Minibinder substitutions against a Streptomyces acyl carrier protein

Target, the acyl carrier protein: MTTVHRDSSPDEIRAWLIERVAYYLELPADNIDPGTELAQYGLDSVYSMSIIAEIEDQLQVKIDEMAAWKYPTINALVEYAENLISEPVHSAP

Starting binder, 65 residues: SRADLRALLRIQFADAKRIARKIVGLKKQYKIDGSEETLRKIEREQEKFERAYGDILATIARLAQ

This is the structural model for those sequences.
Amino acid sequence: MTTVHRDSSPDEIRAWLIERVAYYLELPADNIDPGTELAQYGLDSVYSMSIIAEIEDQLQVKIDEMAAWKYPTINALVEYAENLISEPVHSAP
Amino acid sequence: SRADLRALLRIQFADAKRIARKIVGLKKQYKIDGSEETLRKIEREQEKFERAYGDILATIARLAQ
Repeated sequence: MTTVHRDSSPDEIRAWLIERVAYYLELPADNIDPGTELAQYGLDSVYSMSIIAEIEDQLQVKIDEMAAWKYPTINALVEYAENLISEPVHSAP
Repeated sequence: SRADLRALLRIQFADAKRIARKIVGLKKQYKIDGSEETLRKIEREQEKFERAYGDILATIARLAQ
């Protein structure tokens, strides 16, 4: 549906991630709670890895290799991504 | 060393991400064509991904020690 970029608000990024997770799970976006651990929806590792790669491409950031374990919810990923975007100078890959 | 393991992890994640994106693309193609060839490609890439992901988990376990 939509794209995001470095100028997107946290709410826009959250909505985008909800749509991507819903797309991969084949569920309505309204069924996705951004505070629930993604593993509880049964999101497999292939889709999880693809979502991480999409975040990197869309926001032009490099995600920490340990991030999948540190940030298991959409809300946590949004906060992490916002911190990466907000870092002054040299925060991008 | 921990630095060596983190460097290895970066390479492993890059490989896993590449394979995952290929699988997603093949699954989209399969929804269009329903072909046995596309399905076999998905299965092969899925096996590659499982091995790559297992290597990531092993490296993470070594970092946690």

The site is largely helical. Target Val46, Tyr47, Met49, Met66 and Trp69 offer a hydrophobic surface, bordered by acidic Glu56, Asp57 and Glu65. The binder's first helix lays Phe13, Ala20, Ile23 and Val24 against this surface and forms salt bridges through Lys17, Arg21 and Lys31. Its second helix adds Phe49, Tyr53 and Ile60.

All structures and binding outcomes here are computed predictions, not measurements. Each mutant is compared with the parent, the best design up to that point.

1. The verdict on I23L is that it is detrimental to predicted binding. Binder Ile23, in the first helix, rests against target Val46, and leucine does the same. The contacts do not explain the loss, though isoleucine's branching close to the backbone may fit this spot better. Ile23 stays.

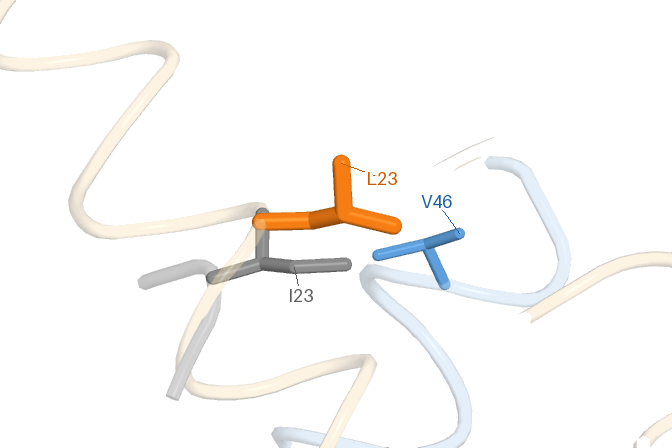
I23L beside target Val46, with the old side chain in gray, the new one in orange and the target in blue. Here and below, any dashes link polar atoms that lie close in one sampled model; some don't hold up in repeat predictions, and the text doesn't count them.

2. With A14E, the binder's modelled hold on the target is tighter. Binder Ala14, in the first helix, has no lasting contact with the target. The longer glutamate forms a salt bridge with target Lys62, although it also comes near the like charge of target Glu56. The attraction presumably outweighs the repulsion, and A14E is carried forward.

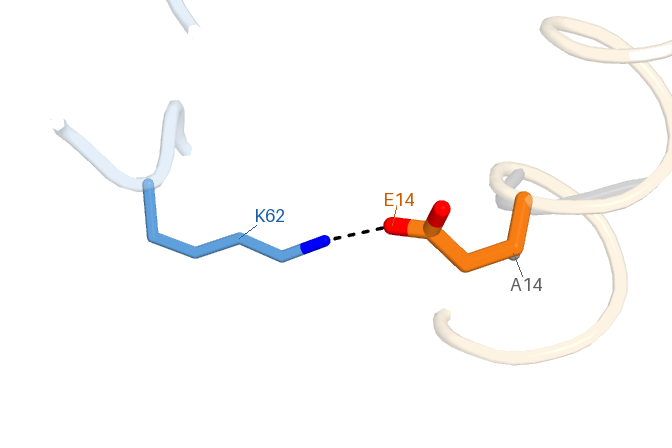
A14E with target Lys62.

3. Grafting R10W/F13H/I60Y onto the parent greatly loosens its predicted grip. Binder position 10 trades contact with target Glu65 for packing against target Lys62. Binder His13 keeps target Met49 and Glu65 and hydrogen-bonds to the latter's backbone, but both it and binder Tyr60 lose target Trp69. Poorer hydrophobic coverage is a plausible cause, though no one substitution can be blamed. The parent is kept.

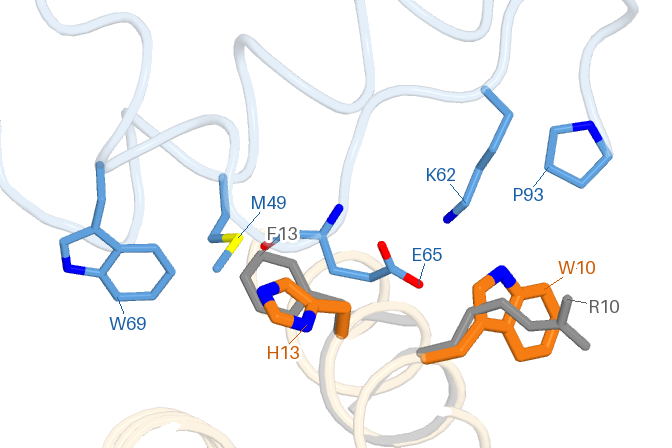
F13H and R10W among target Met49, Lys62, Glu65 and Trp69.

4. Introduce Y53L and predicted binding declines. From the second helix, the ring of binder Tyr53 spans target Ser45, Met49 and Trp69. The shorter leucine only grazes the first two and misses the third, which probably leaves this patch less well packed in this parent. Tyr53 is retained.

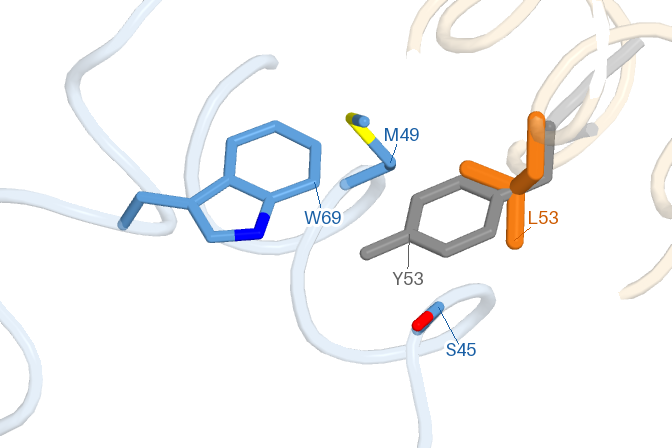
Y53L with target Ser45, Met49 and Trp69.

5. For F13L/R21K/I60E, the computed change in binding is a large decrease. Binder Lys21 preserves arginine's contacts with target Ala53 and Asp57. Binder Leu13 and Leu57, however, lose target Trp69, and binder Glu60 hydrogen-bonds to that tryptophan while giving up target Met66. The lost nonpolar packing seems the likeliest cause, and none of the substitutions is kept.

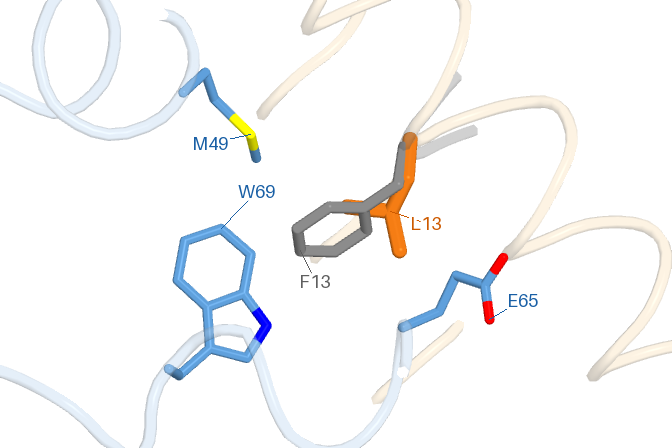
F13L with target Met49, Glu65 and Trp69.

6. Mutant K28R is predicted to leave affinity about the same. Binder Lys28, late in the first helix, lies against target Tyr23, whereas arginine hydrogen-bonds to it. Both side chains are long and positive, and the two kinds of contact appear to be of similar value. The parent keeps Lys28.

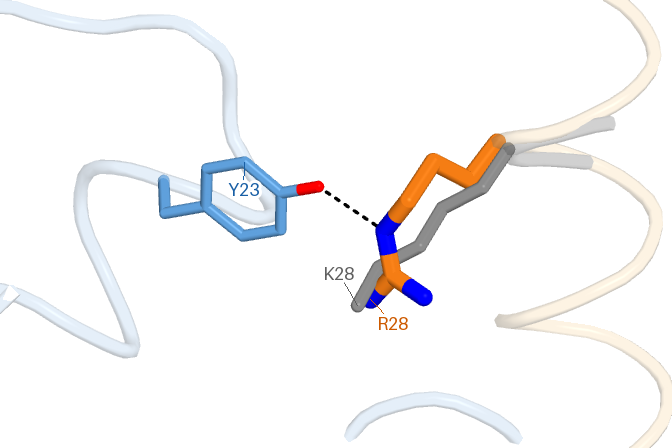
K28R beside target Tyr23.

7. F13L/K17E/Y53K comes out as strongly detrimental in the model, and the binder adopts a different pose. Binder Leu13 shifts toward target Val46, Tyr47 and Ser50. Binder Lys17 pairs with target Glu56 in the parent, but Glu17 sits by target Ser45 and Val46, and binder Lys53 takes over the salt bridge. Reversing a charge that faces an acidic patch may help displace the binder, though the effects cannot be separated. The parent stands.

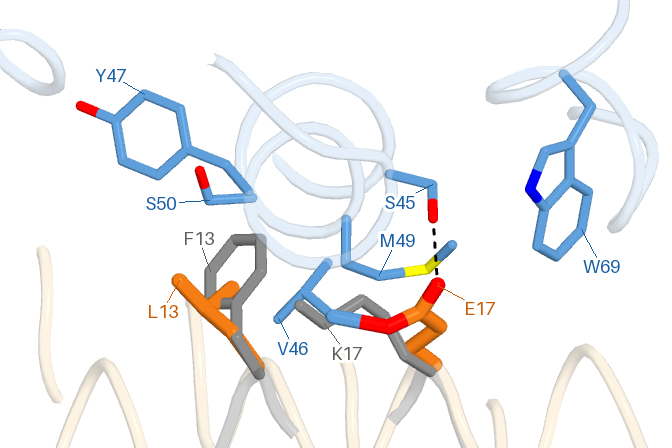
F13L and K17E, with the old binder laid onto the new pose, near target Ser45, Val46, Tyr47, Met49, Ser50 and Trp69.

8. F13W makes the binder's predicted hold looser. Binder Phe13 sits among target Met49, Glu65 and Trp69, and tryptophan keeps only the first two. Since the replacement is also aromatic and hydrophobic, the likely problem is the size or shape of its double ring. Phe13 stays.

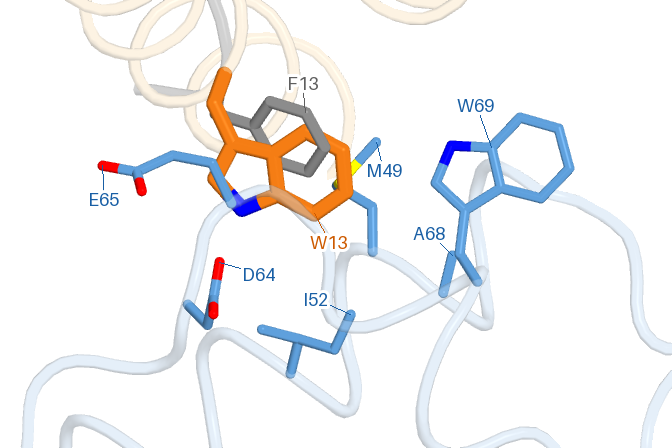
F13W among target Met49, Ile52, Glu65 and Trp69.

9. Grafting I56T onto the parent improves its modelled grip. Binder Ile56, in the second helix, only brushes target Met49 and Trp69, and threonine makes no persistent contact. The gains appear on the other helix, where binder Arg10 hydrogen-bonds to the backbone of target Ile63 and binder Lys17 packs against target Glu56. A smaller residue may let the binder settle differently. I56T joins A14E in the parent.

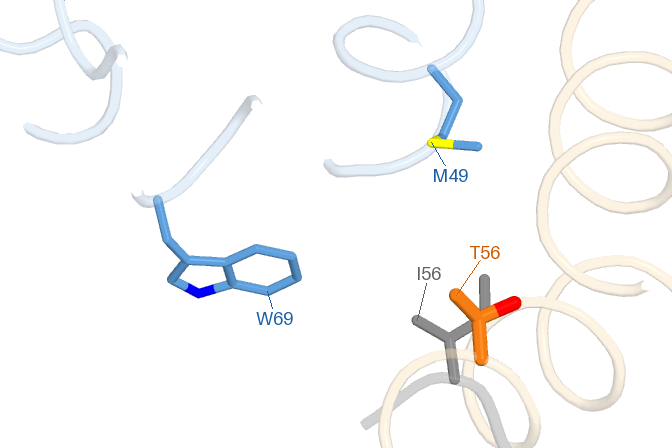
I56T with target Met49 and Trp69.

10. Introduce R10H/F13Y/A20V and the result is a steep decline in expected binding. Binder His10 loses arginine's salt bridge to target Glu65 and its hydrogen bond to target Ile63. Binder Tyr13 loses target Ile52 and Asp64, which Phe13 touches in this parent, while binder Val20 keeps alanine's partners. A new hydrogen bond from binder Glu50 to target Ser45 evidently does not compensate. Any of the three substitutions could contribute, and all are dropped.

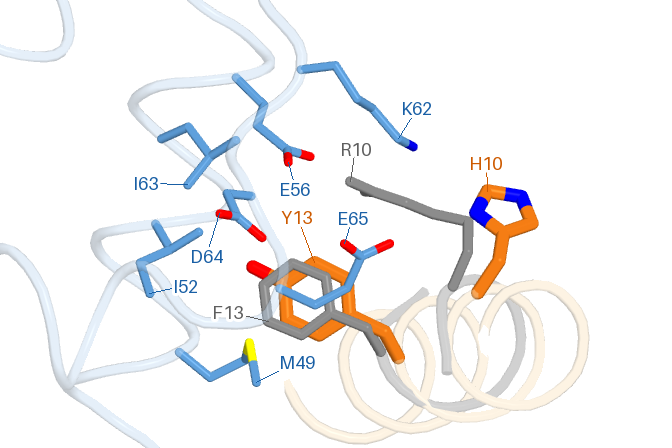
F13Y and R10H near target Met49, Ile52, Ile63, Asp64 and Glu65.

11. For Y53L on the present parent, the computed change in binding is essentially none. Binder Tyr53 now packs against only target Ser45 and Met49, and leucine lightly touches both, along with target Trp69. Unlike in mutant 4, tyrosine has no packing with that tryptophan to lose, which may be why the same substitution is tolerated. The parent is unchanged.

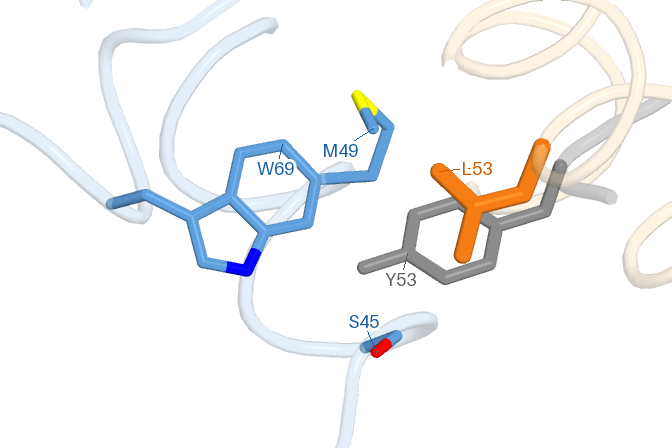
Y53L beside target Ser45, Met49 and Trp69.

12. Mutant F13Q is predicted to lower affinity sharply. Binder Phe13 contacts target Met49, Ile52, Asp64 and Glu65. Glutamine keeps only the last, adding a hydrogen bond to its backbone, and the contacts that binder Arg10 and Lys17 gain in mutant 9 disappear. This single substitution suggests that a polar contact cannot replace the ring's packing, which may also position its neighbours. Phe13 is retained.

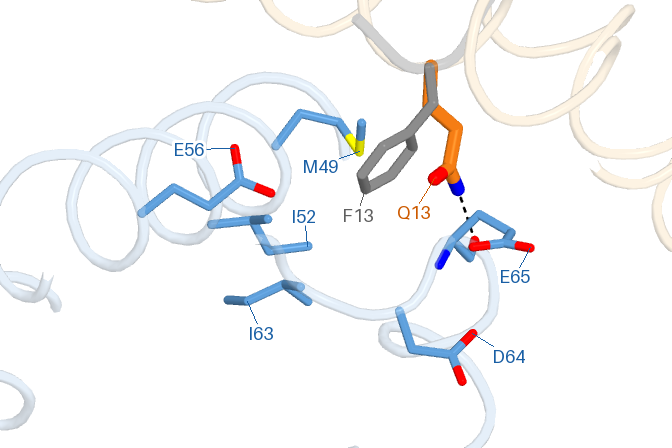
F13Q among target Met49, Ile52, Asp64 and Glu65.

13. The predicted verdict on G54S is inconsequential. Neither glycine nor serine at this position in the binder's second helix makes a stable contact with the target, so the interface has little to gain or lose. Gly54 stays.

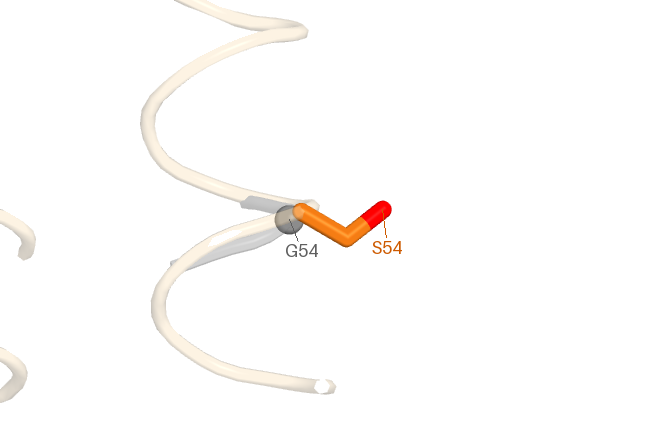
G54S, with no target residue close enough to be drawn.

14. With Q12S/Y53L/I60Y, the computed hold on the target is tighter. Binder position 12 has no steady partner before or after. Binder Leu53 leaves target Ser45 and Met49 for Trp69, while binder Tyr60 gives up that tryptophan and keeps target Met66. Binder Leu57 gains target Met66 and binder Lys28 hydrogen-bonds to target Tyr23, although binder Phe13 loses target Ile52. Y53L alone is neutral on this parent, so the benefit may come from joint repacking along the second helix. All three are carried forward.

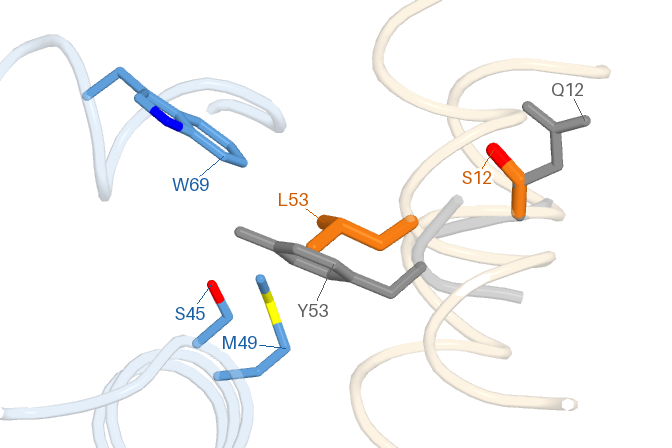
Y53L and Q12S with target Ser45, Met49 and Trp69.

15. Grafting A20V onto the parent loosens its predicted grip by a wide margin. Binder Ala20 lies against target Val46 and Met49, as does valine. Further along the helix, binder Arg21 loses its packing with target Ala53 and binder Lys28 its packing with target Tyr23, though binder Phe13 regains target Ile52. Valine's extra bulk probably acts as a wedge where the two proteins come close. Ala20 stays.

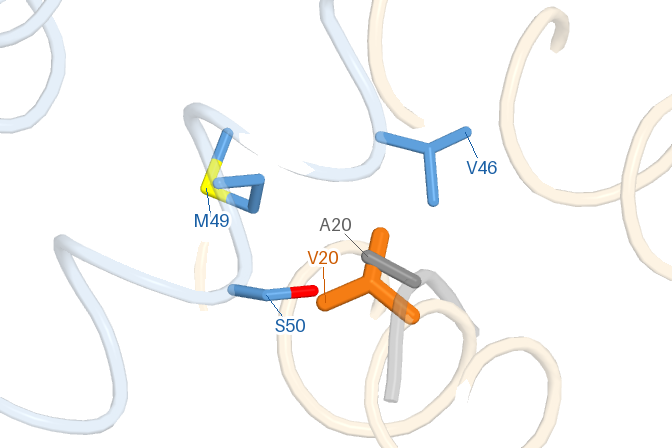
A20V with target Val46, Met49 and Ser50.

16. Introduce T56V and there is no real shift in modelled binding. Both residues at binder position 56 only skim target Glu65 and Met66, and binder Phe13 picks up target Ile52 to no evident benefit. Valine resembles threonine in shape but lacks its hydroxyl, suggesting that the gain from I56T owes more to size than to polarity. The parent keeps Thr56.

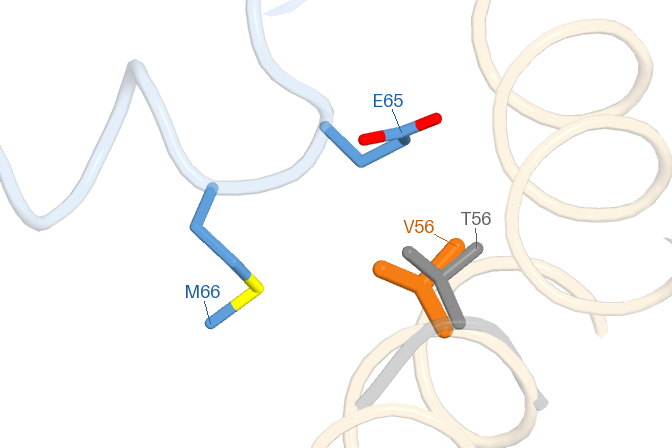
T56V beside target Glu65 and Met66.

17. For R10V/F13W/Q46K, predicted binding shows a large decrease. Binder Val10 loses arginine's salt bridges to target Glu56 and Glu65, and the backbone hydrogen bond to target Ile63 passes to binder Trp13. Binder Lys46 finds no steady partner and binder Leu53 loses target Trp69, while binder Lys27 gains target Asp44 and Tyr47. F13W is unfavorable alone on an earlier parent, and losing the salt bridges plausibly adds to the cost. The parent stands.

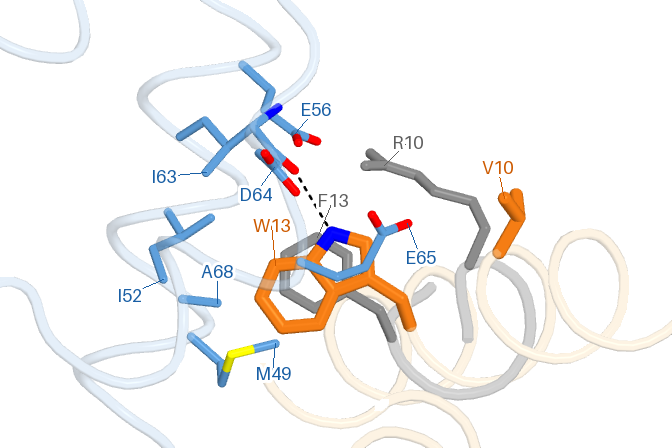
F13W and R10V near target Met49, Ile52, Glu56, Ile63 and Glu65.

18. Mutant V24L/K31I/Q46R is expected to lower affinity. Binder Leu24 keeps target Tyr24 and Tyr47 and adds Val46, binder Arg46 pairs with target Asp44, and binder Lys27 hydrogen-bonds to target Tyr47. Against this, binder Ile31 loses lysine's salt bridge to target Glu26, and binder Lys28 parts from target Tyr23. The losses at this end of the first helix may outweigh the gains, but the substitutions are not tested separately. None is kept.

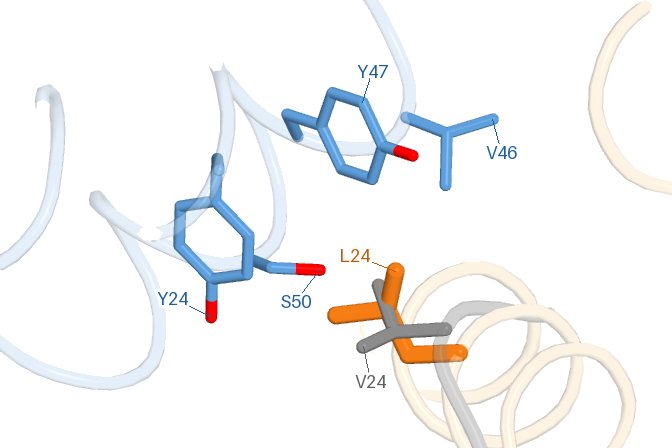
V24L among target Tyr24, Val46, Tyr47 and Ser50.

The best design is mutant 14, which carries Q12S/A14E/Y53L/I56T/I60Y relative to the start. It is predicted to bind far better than the starting binder, and its interface is modelled with confidence.

Final binder: SRADLRALLRISFEDAKRIARKIVGLKKQYKIDGSEETLRKIEREQEKFERALGDTLATYARLAQ

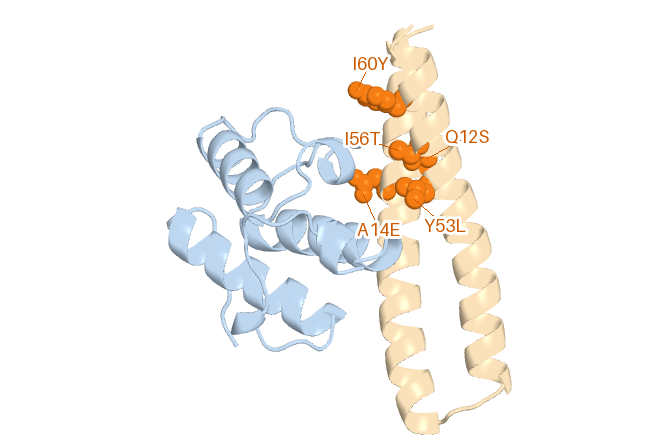
The final complex, with the target in pale blue, the binder in pale orange and the side chains that differ from the start as orange spheres.

The predictions favor a closely fitted hydrophobic face on the binder's first helix: phenylalanine at 13 against target Met49 and Glu65, a small alanine at 20 against target Val46 and Met49, and isoleucine at 23 against target Val46. Around this face, the favored design keeps long positive side chains, with binder Arg10, Lys17, Arg21 and Lys31 meeting the acidic target residues Glu65, Glu56, Asp57 and Glu26, respectively. These four are changed only in combination, so their individual worth is uncertain. Glutamate is preferred to alanine at binder position 14, although its salt bridge to target Lys62 does not persist in the final model.

On the second helix, the predictions favor a modest side chain, threonine or valine, at 56, and coverage of target Met66 and Trp69 by binder Leu53, Leu57 and Tyr60 as a set. Binder Phe49, never varied, lies over target Ser45, Val46 and Met49. The predictions argue against replacing binder Phe13 with either a polar or a larger residue, against enlarging binder Ala20 and, less certainly, against removing or reversing the positive charges that face the target's acidic rim.